Side-chain replacements in a nanobody against a nuclease

A tryptophan on a strand of the target, a nuclease, lay among acidic side chains at the site covered by this nanobody. Every structure and every effect on binding described here was computed, and none was measured.

Target sequence: MYEYKIKEVVQTVDGDTVDVILDLGFNMFKKERIRLNGIDAPESRTLDTEEKMFGLEAKEFLGRRMAECQNLWVATEKDGKYGRMLGDIWCGAICINEEMVKRGYAWKYDGGKKTKNFDTLRALRVKS

Starting nanobody: EVQLVESGGGLVQPGGSLRLSCAASGFSVDDWTMSWVRQAPGKGLEWIGRIYFYGSIIYNPSLKSLVTISRDNSKNTLYLQMNSLRAEDTATYYCARGGDLLTGSLVIWGQGTTVTVSS

Modelled complex:
Amino acid sequence: MYEYKIKEVVQTVDGDTVDVILDLGFNMFKKERIRLNGIDAPESRTLDTEEKMFGLEAKEFLGRRMAECQNLWVATEKDGKYGRMLGDIWCGAICINEEMVKRGYAWKYDGGKKTKNFDTLRALRVKS
Amino acid sequence: EVQLVESGGGLVQPGGSLRLSCAASGFSVDDWTMSWVRQAPGKGLEWIGRIYFYGSIIYNPSLKSLVTISRDNSKNTLYLQMNSLRAEDTATYYCARGGDLLTGSLVIWGQGTTVTVSS
């Protein structure tokens, strides 16, 4: 397991994928695309109007949440299947991956069957 | 009310094993990222490991071969199995909901359970 400070958020690709610049120490920096572990966000680039709206909202929340954070860092494993980095993004002691689910911007995903229930997301957003 | 209660601590001989429990109430353990940390007498907090809300477990590399984290959702309980215990493992052991105890922010933790490793 590796932990890196995130020096800069380059862009939010969608609600579960972000481009960042990692601080590797020793004045070394690397641009990486991070897929957030344990979540599945609605697609922001789809013809399904309902899913697209939820996907854009998830993307915007993730971007804003990271921009507001003063202590942004990522925990990752070395084994990046399919050529991308999988990570858990943290703001201090708050896991942003988890926050995306609890605030109704993503579904919890553990590798099983994907079920896209938008009523679940709406219910969480009303509670907050 | 949200509570975490650690148990299972006590006196154990070097080389022994011990399983600690963290009983949760007021929330479901499988919905939250949870951690184990410890504090040896006169020392700072040391992170042991965490189990993410989605089930993945990450350990402190220096302790990885000695500890196992698990949870039993039917009992709403988090466990820490410790093996091959040494005198330096003497500490108060805490479970926490959220990140780890080192940052303190938005973390709910228990009162701790004390493990003493001594012959």
């Amino acid at each position: 397991m590796y932990e890196y400070k995130i020096k800069e958020v380059v862009q939010t690709v969608d609600g579960d994928t972000v481009d960042v610049i990692l601080d590797l120490g020793f004045n070394m920096f690397k641009k990486e695309r991070i897929r957030l572990n344990g979540i599945d966000a609605p697609e922001s680039r789809t013809l399904d109007t309902e899913e697209k709206m939820f996907g854009l909202e998830a993307k915007e929340f993730l971007g804003r949440r990271m921009a507001e954070c003063q202590n942004l860092w990522v925990a990752t494993e070395k084994d990046g299947k399919y050529g991308r980095m999988l990570g858990d993004i943290w703001c201090g002691a708050i896991c942003i991956n988890e926050e995306m689910v609890k605030r109704g911007y993503a579904w919890k995903y553990d590798g099983g069957k994907k079920t896209k229930n938008f009523d679940t997301l709406r219910a969480l957003r009303v509670k907050s | 009310e949200v509570q975490l209660v650690e148990s299972g601590g006590g006196l154990v001989q070097p080389g022994g094993s011990l399983r600690l429990s963290c009983a949760a109430s007021g929330f479901s353990v499988d919905d939250w990222t949870m951690s184990w940390v410890r504090q040896a007498p006169g020392k700072g907090l040391e992170w042991i490991g965490r189990i993410y809300f989605y089930g993945s477990i990450i350990y402190n590399p220096s302790l990885k071969s000695l500890v196992t984290i698990s949870r039993d959702n039917s009992k709403n309980t988090l466990y820490l199995q410790m093996n091959s215990l040494r005198a330096e493992d003497t500490a108060t052991y805490y479970c926490a909901r959220g990140g780890d105890l080192l940052t303190g922010s938005l973390v709910i933790w228990g009162q701790g359970t004390t493990v003493t490793v001594s012959s």

Numbering ran sequentially along each chain, without an antibody scheme. Each trial was built on the best design so far, called the reference, and compared with it.

In trial 1, Y to F at position 59 was predicted to be neutral for binding. This CDR2 tyrosine only grazed target M1, and phenylalanine found no lasting partner, so the hydroxyl seemed to matter little. The starting design remained the reference.

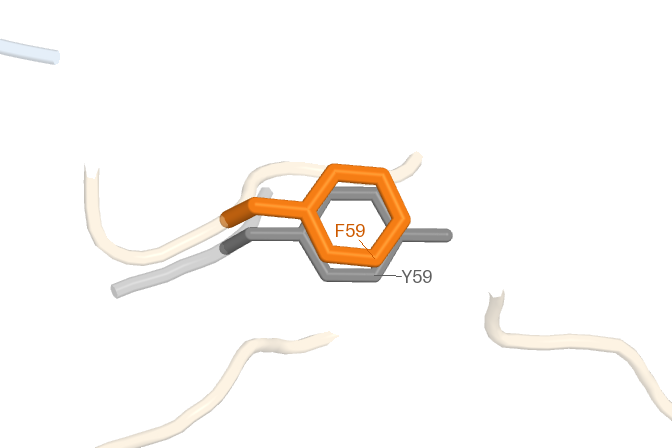
Y to F at position 59, with the old side chain gray and the new one orange; target residues, blue in other close-ups, are too distant to appear. The close-ups each come from a single predicted structure, whose polar contacts are dashed; the description keeps to bonds found in a majority of the models.

Trial 2 evaluated D to I at position 31, in CDR1, and modelled binding was far weaker. The aspartate had hydrogen-bonded through its backbone to target K102. Isoleucine has the same backbone, so losing a negative charge near the lysine may have mattered, but the variant could not be placed reliably. Aspartate stayed.

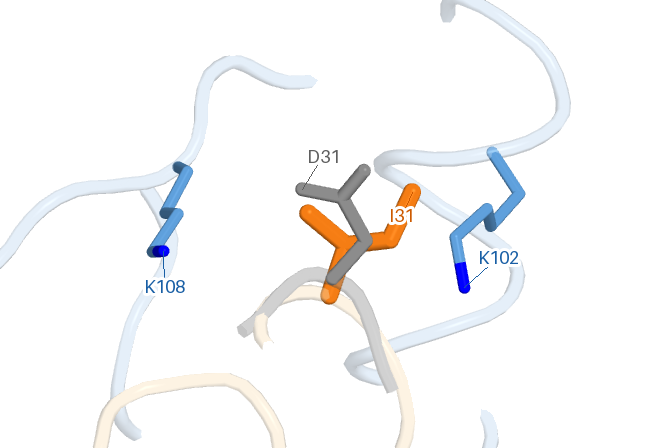
D to I at position 31, with target K102 and K108.

In trial 3, the variant with R to K at position 50 underperformed the reference in predicted binding and was dropped. The CDR2 arginine had formed a salt bridge with target E3 and rested against target W90. Lysine kept the charge but gave an uncertain pose, suggesting that arginine's reach or flat guanidinium group also counted.

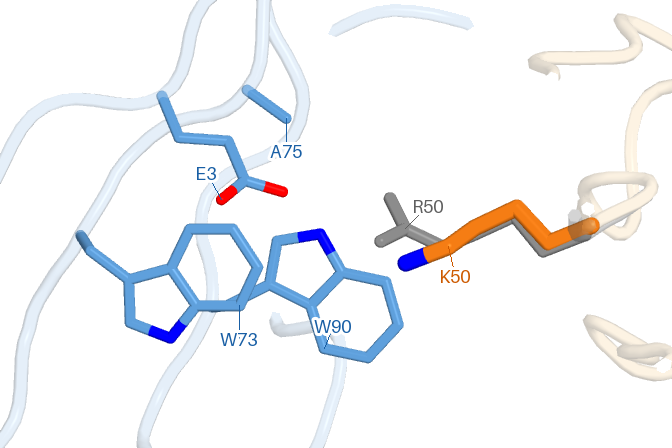
R to K at position 50, with target E3 and W90.

Trial 4 combined G to A at position 98 with L to Y at position 101, for a predicted affinity gain. In CDR3, the glycine had only brushed target A93, whereas alanine packed against target W90. The leucine had lacked a stable partner, whereas tyrosine lay against target I94 and the helix residues E99 and R103. Either replacement could have helped by covering more surface. Both entered the reference.

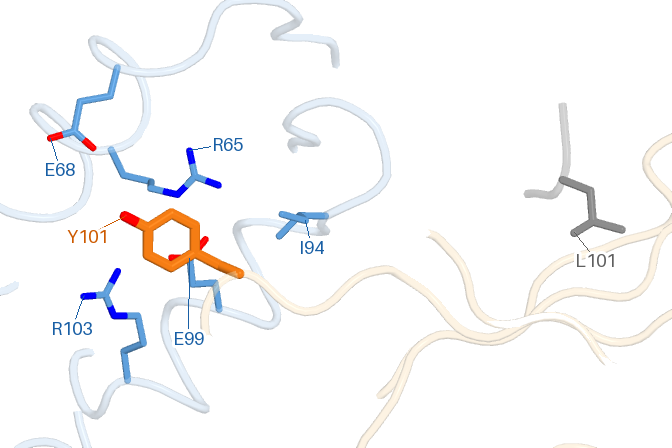
L to Y at position 101, with the old binder overlaid on the new pose beside target I94, E99 and R103.

After Y to S at position 54 in trial 5, the binder was expected to hold the target far more loosely. The CDR2 tyrosine had hydrogen-bonded to target N37 and D88 and packed against both and G38. Serine was probably too short to do the same, though its model was unreliable. Tyrosine was kept.

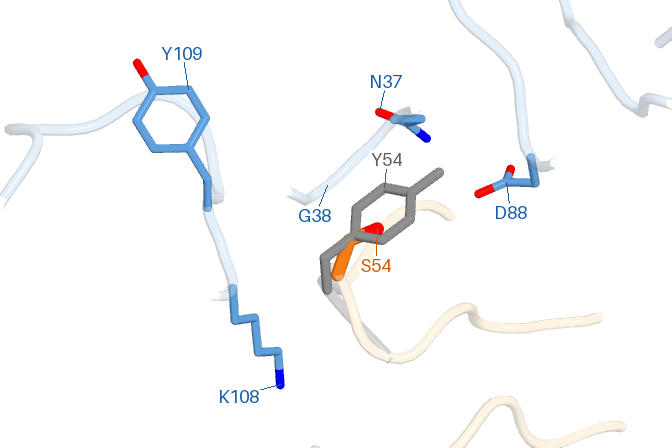
Y to S at position 54, with target N37, G38 and D88.

In trial 6, F to S at position 53, also in CDR2, was predicted to benefit binding. Phenylalanine had packed against target I39, N97, E98 and K108. Serine hydrogen-bonded to target E98 through both side chain and backbone. Binder Y54 traded its hydrogen bond with target N37 for one with N97 and settled against N97 and E98, while binder R50 came away from target W90. A small polar residue apparently suited the acid and made room for its neighbour. This became the reference.

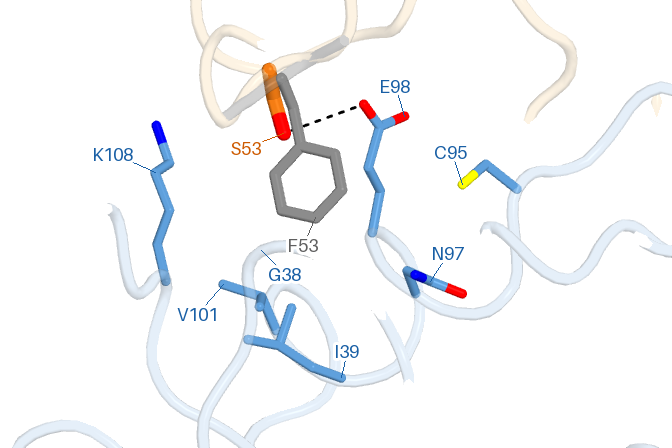
F to S at position 53, with target I39, N97, E98 and K108.

Trial 7 tested Y to T at position 52, and computed binding was much weaker. This CDR2 tyrosine had hydrogen-bonded to target D88 and W90 while packing against them and C95. Threonine gave no trustworthy pose and presumably could not span that patch. The reference stood.

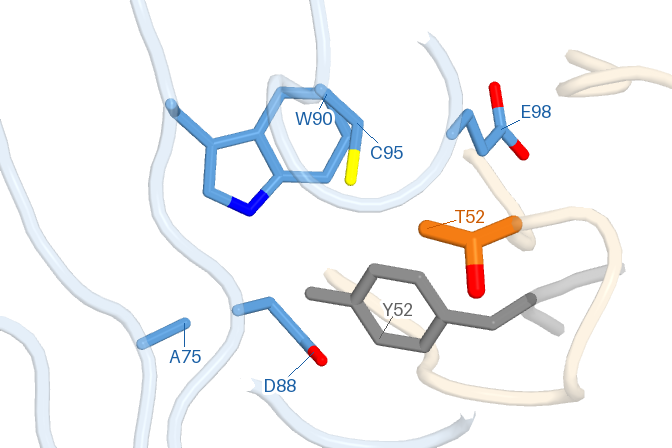
Y to T at position 52, with target D88, W90 and C95.

The trial 8 variant, with Y to H at position 101 and S to V at position 105, fell far short of the reference in predicted binding. In CDR3, the tyrosine had leaned on target E99 and R103, and the serine on target I94. The new contacts were uncertain, and neither replacement could be blamed alone. Both were discarded.

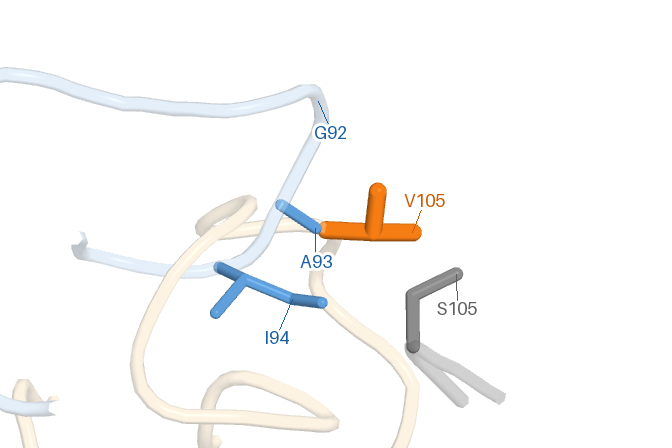
S to V at position 105, overlaid on the earlier pose beside target G92, A93 and I94.

Trial 9 paired D to R at position 30 with G to L at position 99, for a large predicted affinity loss. Both original residues had hydrogen-bonded through their backbones, the CDR1 aspartate to target K108 and the CDR3 glycine to the backbone of target A93. Positive charge near a lysine or bulk at a close backbone contact could have been responsible, but no dependable pose emerged. Neither was kept.

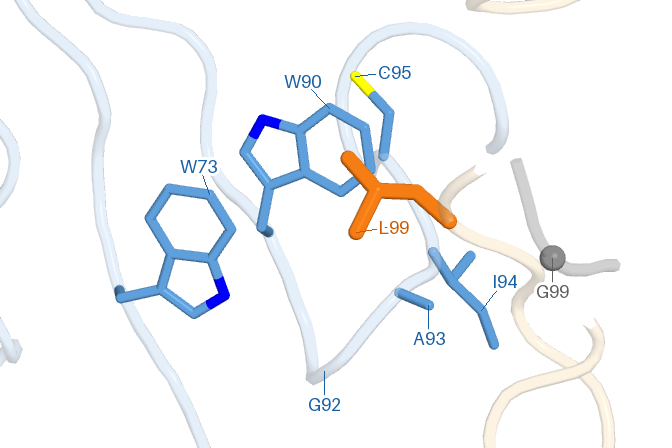
G to L at position 99, overlaid on the earlier pose beside target W90, A93 and I94.

Trial 10 repeated Y to S at position 54, now beside binder S53, and the modelled grip was again far looser. Here the tyrosine had hydrogen-bonded to target D88 and N97 within a broad patch that included G38, E98 and K108. The serine variant could not be positioned with confidence. The large side chain seemed important with either neighbour, and it stayed.

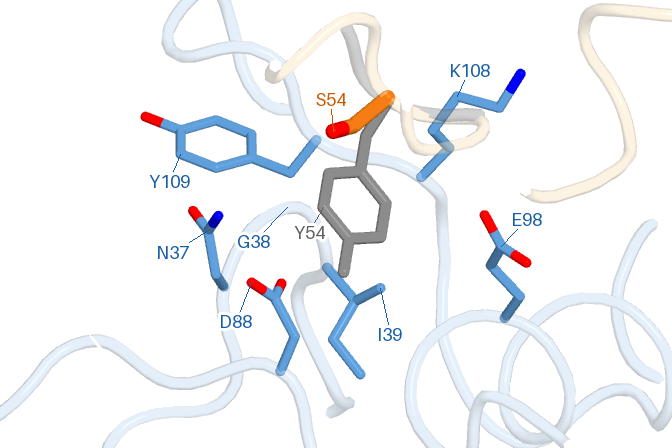
Y to S at position 54, overlaid on the earlier pose beside target N37, D88, E98 and K108.

In trial 11, I to R at position 58 was predicted to improve binding. The CDR2 isoleucine had packed against target M1 and E77, while arginine hydrogen-bonded to the backbone of target T76. A long, positive hydrogen-bond donor plausibly suited this acidic neighbourhood better than a hydrocarbon. The replacement joined the reference.

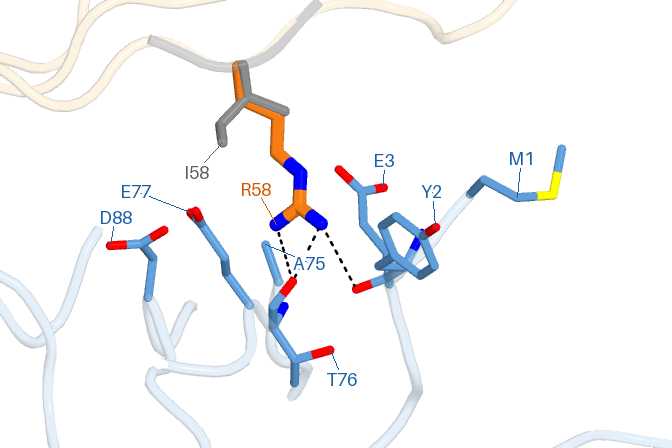
I to R at position 58, with target M1, T76 and E77.

Trial 12 evaluated D to Q at position 31 with A to K at position 98, and predicted binding was far weaker. The aspartate's backbone had bonded to target K102, and the alanine had sat against target W90. Lost charge or crowding at the tryptophan might explain the result, though the variant's pose was too doubtful to tell. The reference was unchanged.

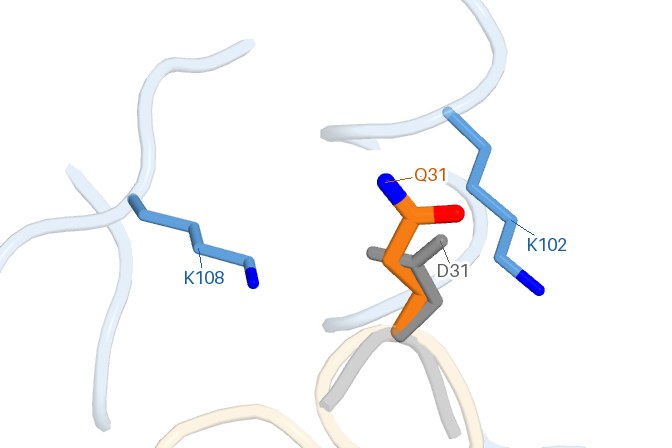
D to Q at position 31, with target K102 and K108.

The trial 13 variant, with Y to S at position 54 and Y to F at position 101, greatly underperformed the reference in computed binding and was set aside. Binder Y54 had hydrogen-bonded to target D88 and N97, and binder Y101 had covered target I94, E99 and R103. No reliable complex emerged. Since serine at position 54 had been very costly alone, the effect of phenylalanine remained unknown.

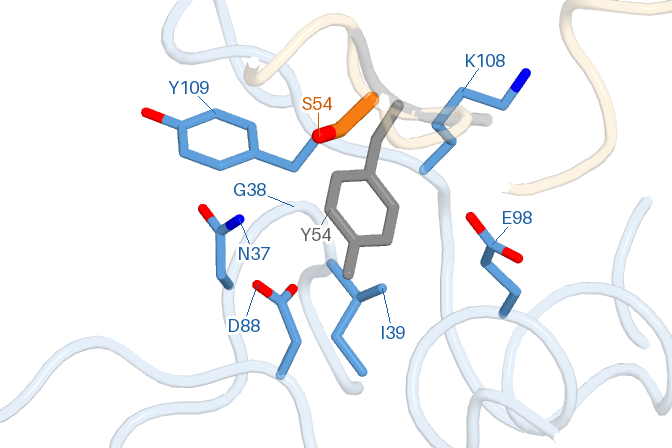
Y to S at position 54, with target N37, G38, D88 and E98.

Trial 14, S to G at position 105, brought a predicted affinity gain. In this reference the serine had no persistent target contact, and glycine only skimmed target A93 and I94. The contacts did not explain the gain, although glycine may have let CDR3 bend more comfortably. It was carried forward.

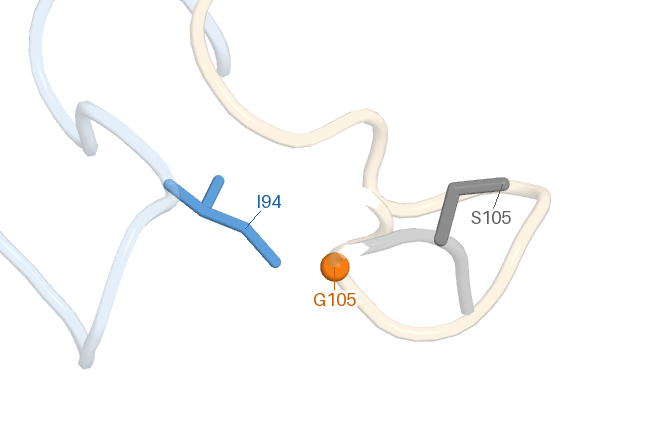
S to G at position 105, with target I94.

After W to Q at position 32 and A to F at position 98 in trial 15, the binder was expected to hold on more loosely. In CDR1, glutamine hydrogen-bonded to target K102, where tryptophan had packed. Phenylalanine kept alanine's contact with target W90 and added A93, and binder D100 gained a salt bridge to target K102. However, binder D31 lost its backbone bond to that lysine, and binder Y54 its packing against target D88. The added contacts apparently did not repay the disturbance, and neither replacement was kept.

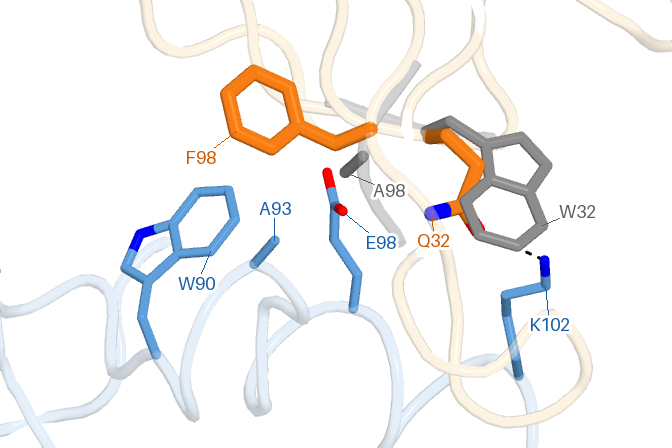
W to Q at position 32 and A to F at position 98, with target W90, A93 and K102.

In trial 16, R to F at position 50 was predicted to be strongly detrimental to binding. The salt bridge to target E3 gave way to packing against target M1. Binder W32 and Y54 lost their packing against target K102 and D88, respectively. Binder R58 gained packing against target E77, and binder D100 a salt bridge to target K102, seemingly without compensating. As with lysine, the result pointed to a specific fit for arginine, which stayed.

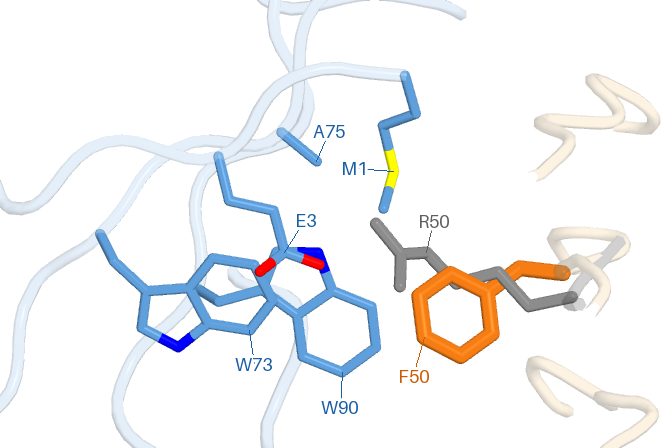
R to F at position 50, with target M1, E3 and W90.

The best design was the trial 14 variant, predicted to bind far better than the start. It carried F to S at position 53, I to R at 58, G to A at 98, L to Y at 101 and S to G at 105.

Final nanobody: EVQLVESGGGLVQPGGSLRLSCAASGFSVDDWTMSWVRQAPGKGLEWIGRIYSYGSIRYNPSLKSLVTISRDNSKNTLYLQMNSLRAEDTATYYCARAGDYLTGGLVIWGQGTTVTVSS

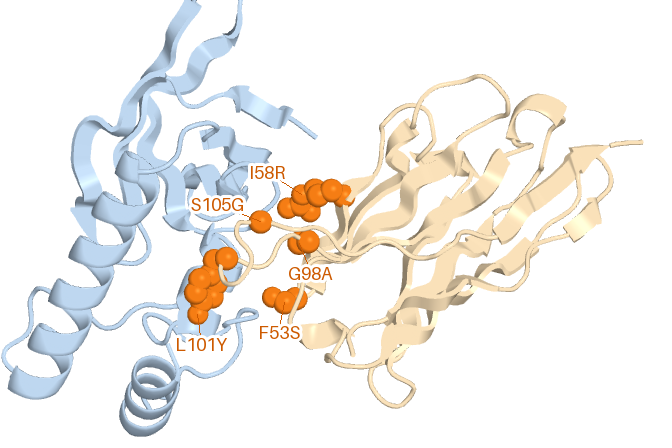
The final complex, with the target pale blue, the binder pale orange and side chains that differ from the start as orange spheres.

Against this target, the predictions favored an interface carried largely by CDR2: arginine at position 50 for target E3, and tyrosines at 52 and 54 to pack and hydrogen-bond around target D88, W90 and N97. They preferred a small polar serine at 53, facing target E98, and arginine at 58, which formed a salt bridge with target E77 in the final model. In CDR3 they favored alanine at 98 against target W90 together with tyrosine at 101 against the target helix, and glycine at 105. In CDR1 they favored keeping aspartate at 31 near target K102.

The changes to avoid, by these predictions, were shortening either CDR2 tyrosine, putting lysine or phenylalanine at 50, and putting isoleucine at 31. Bulky residues at binder positions 98 and 99 also accompanied weaker predicted binding, but were only tried alongside other replacements, so that warning was less certain.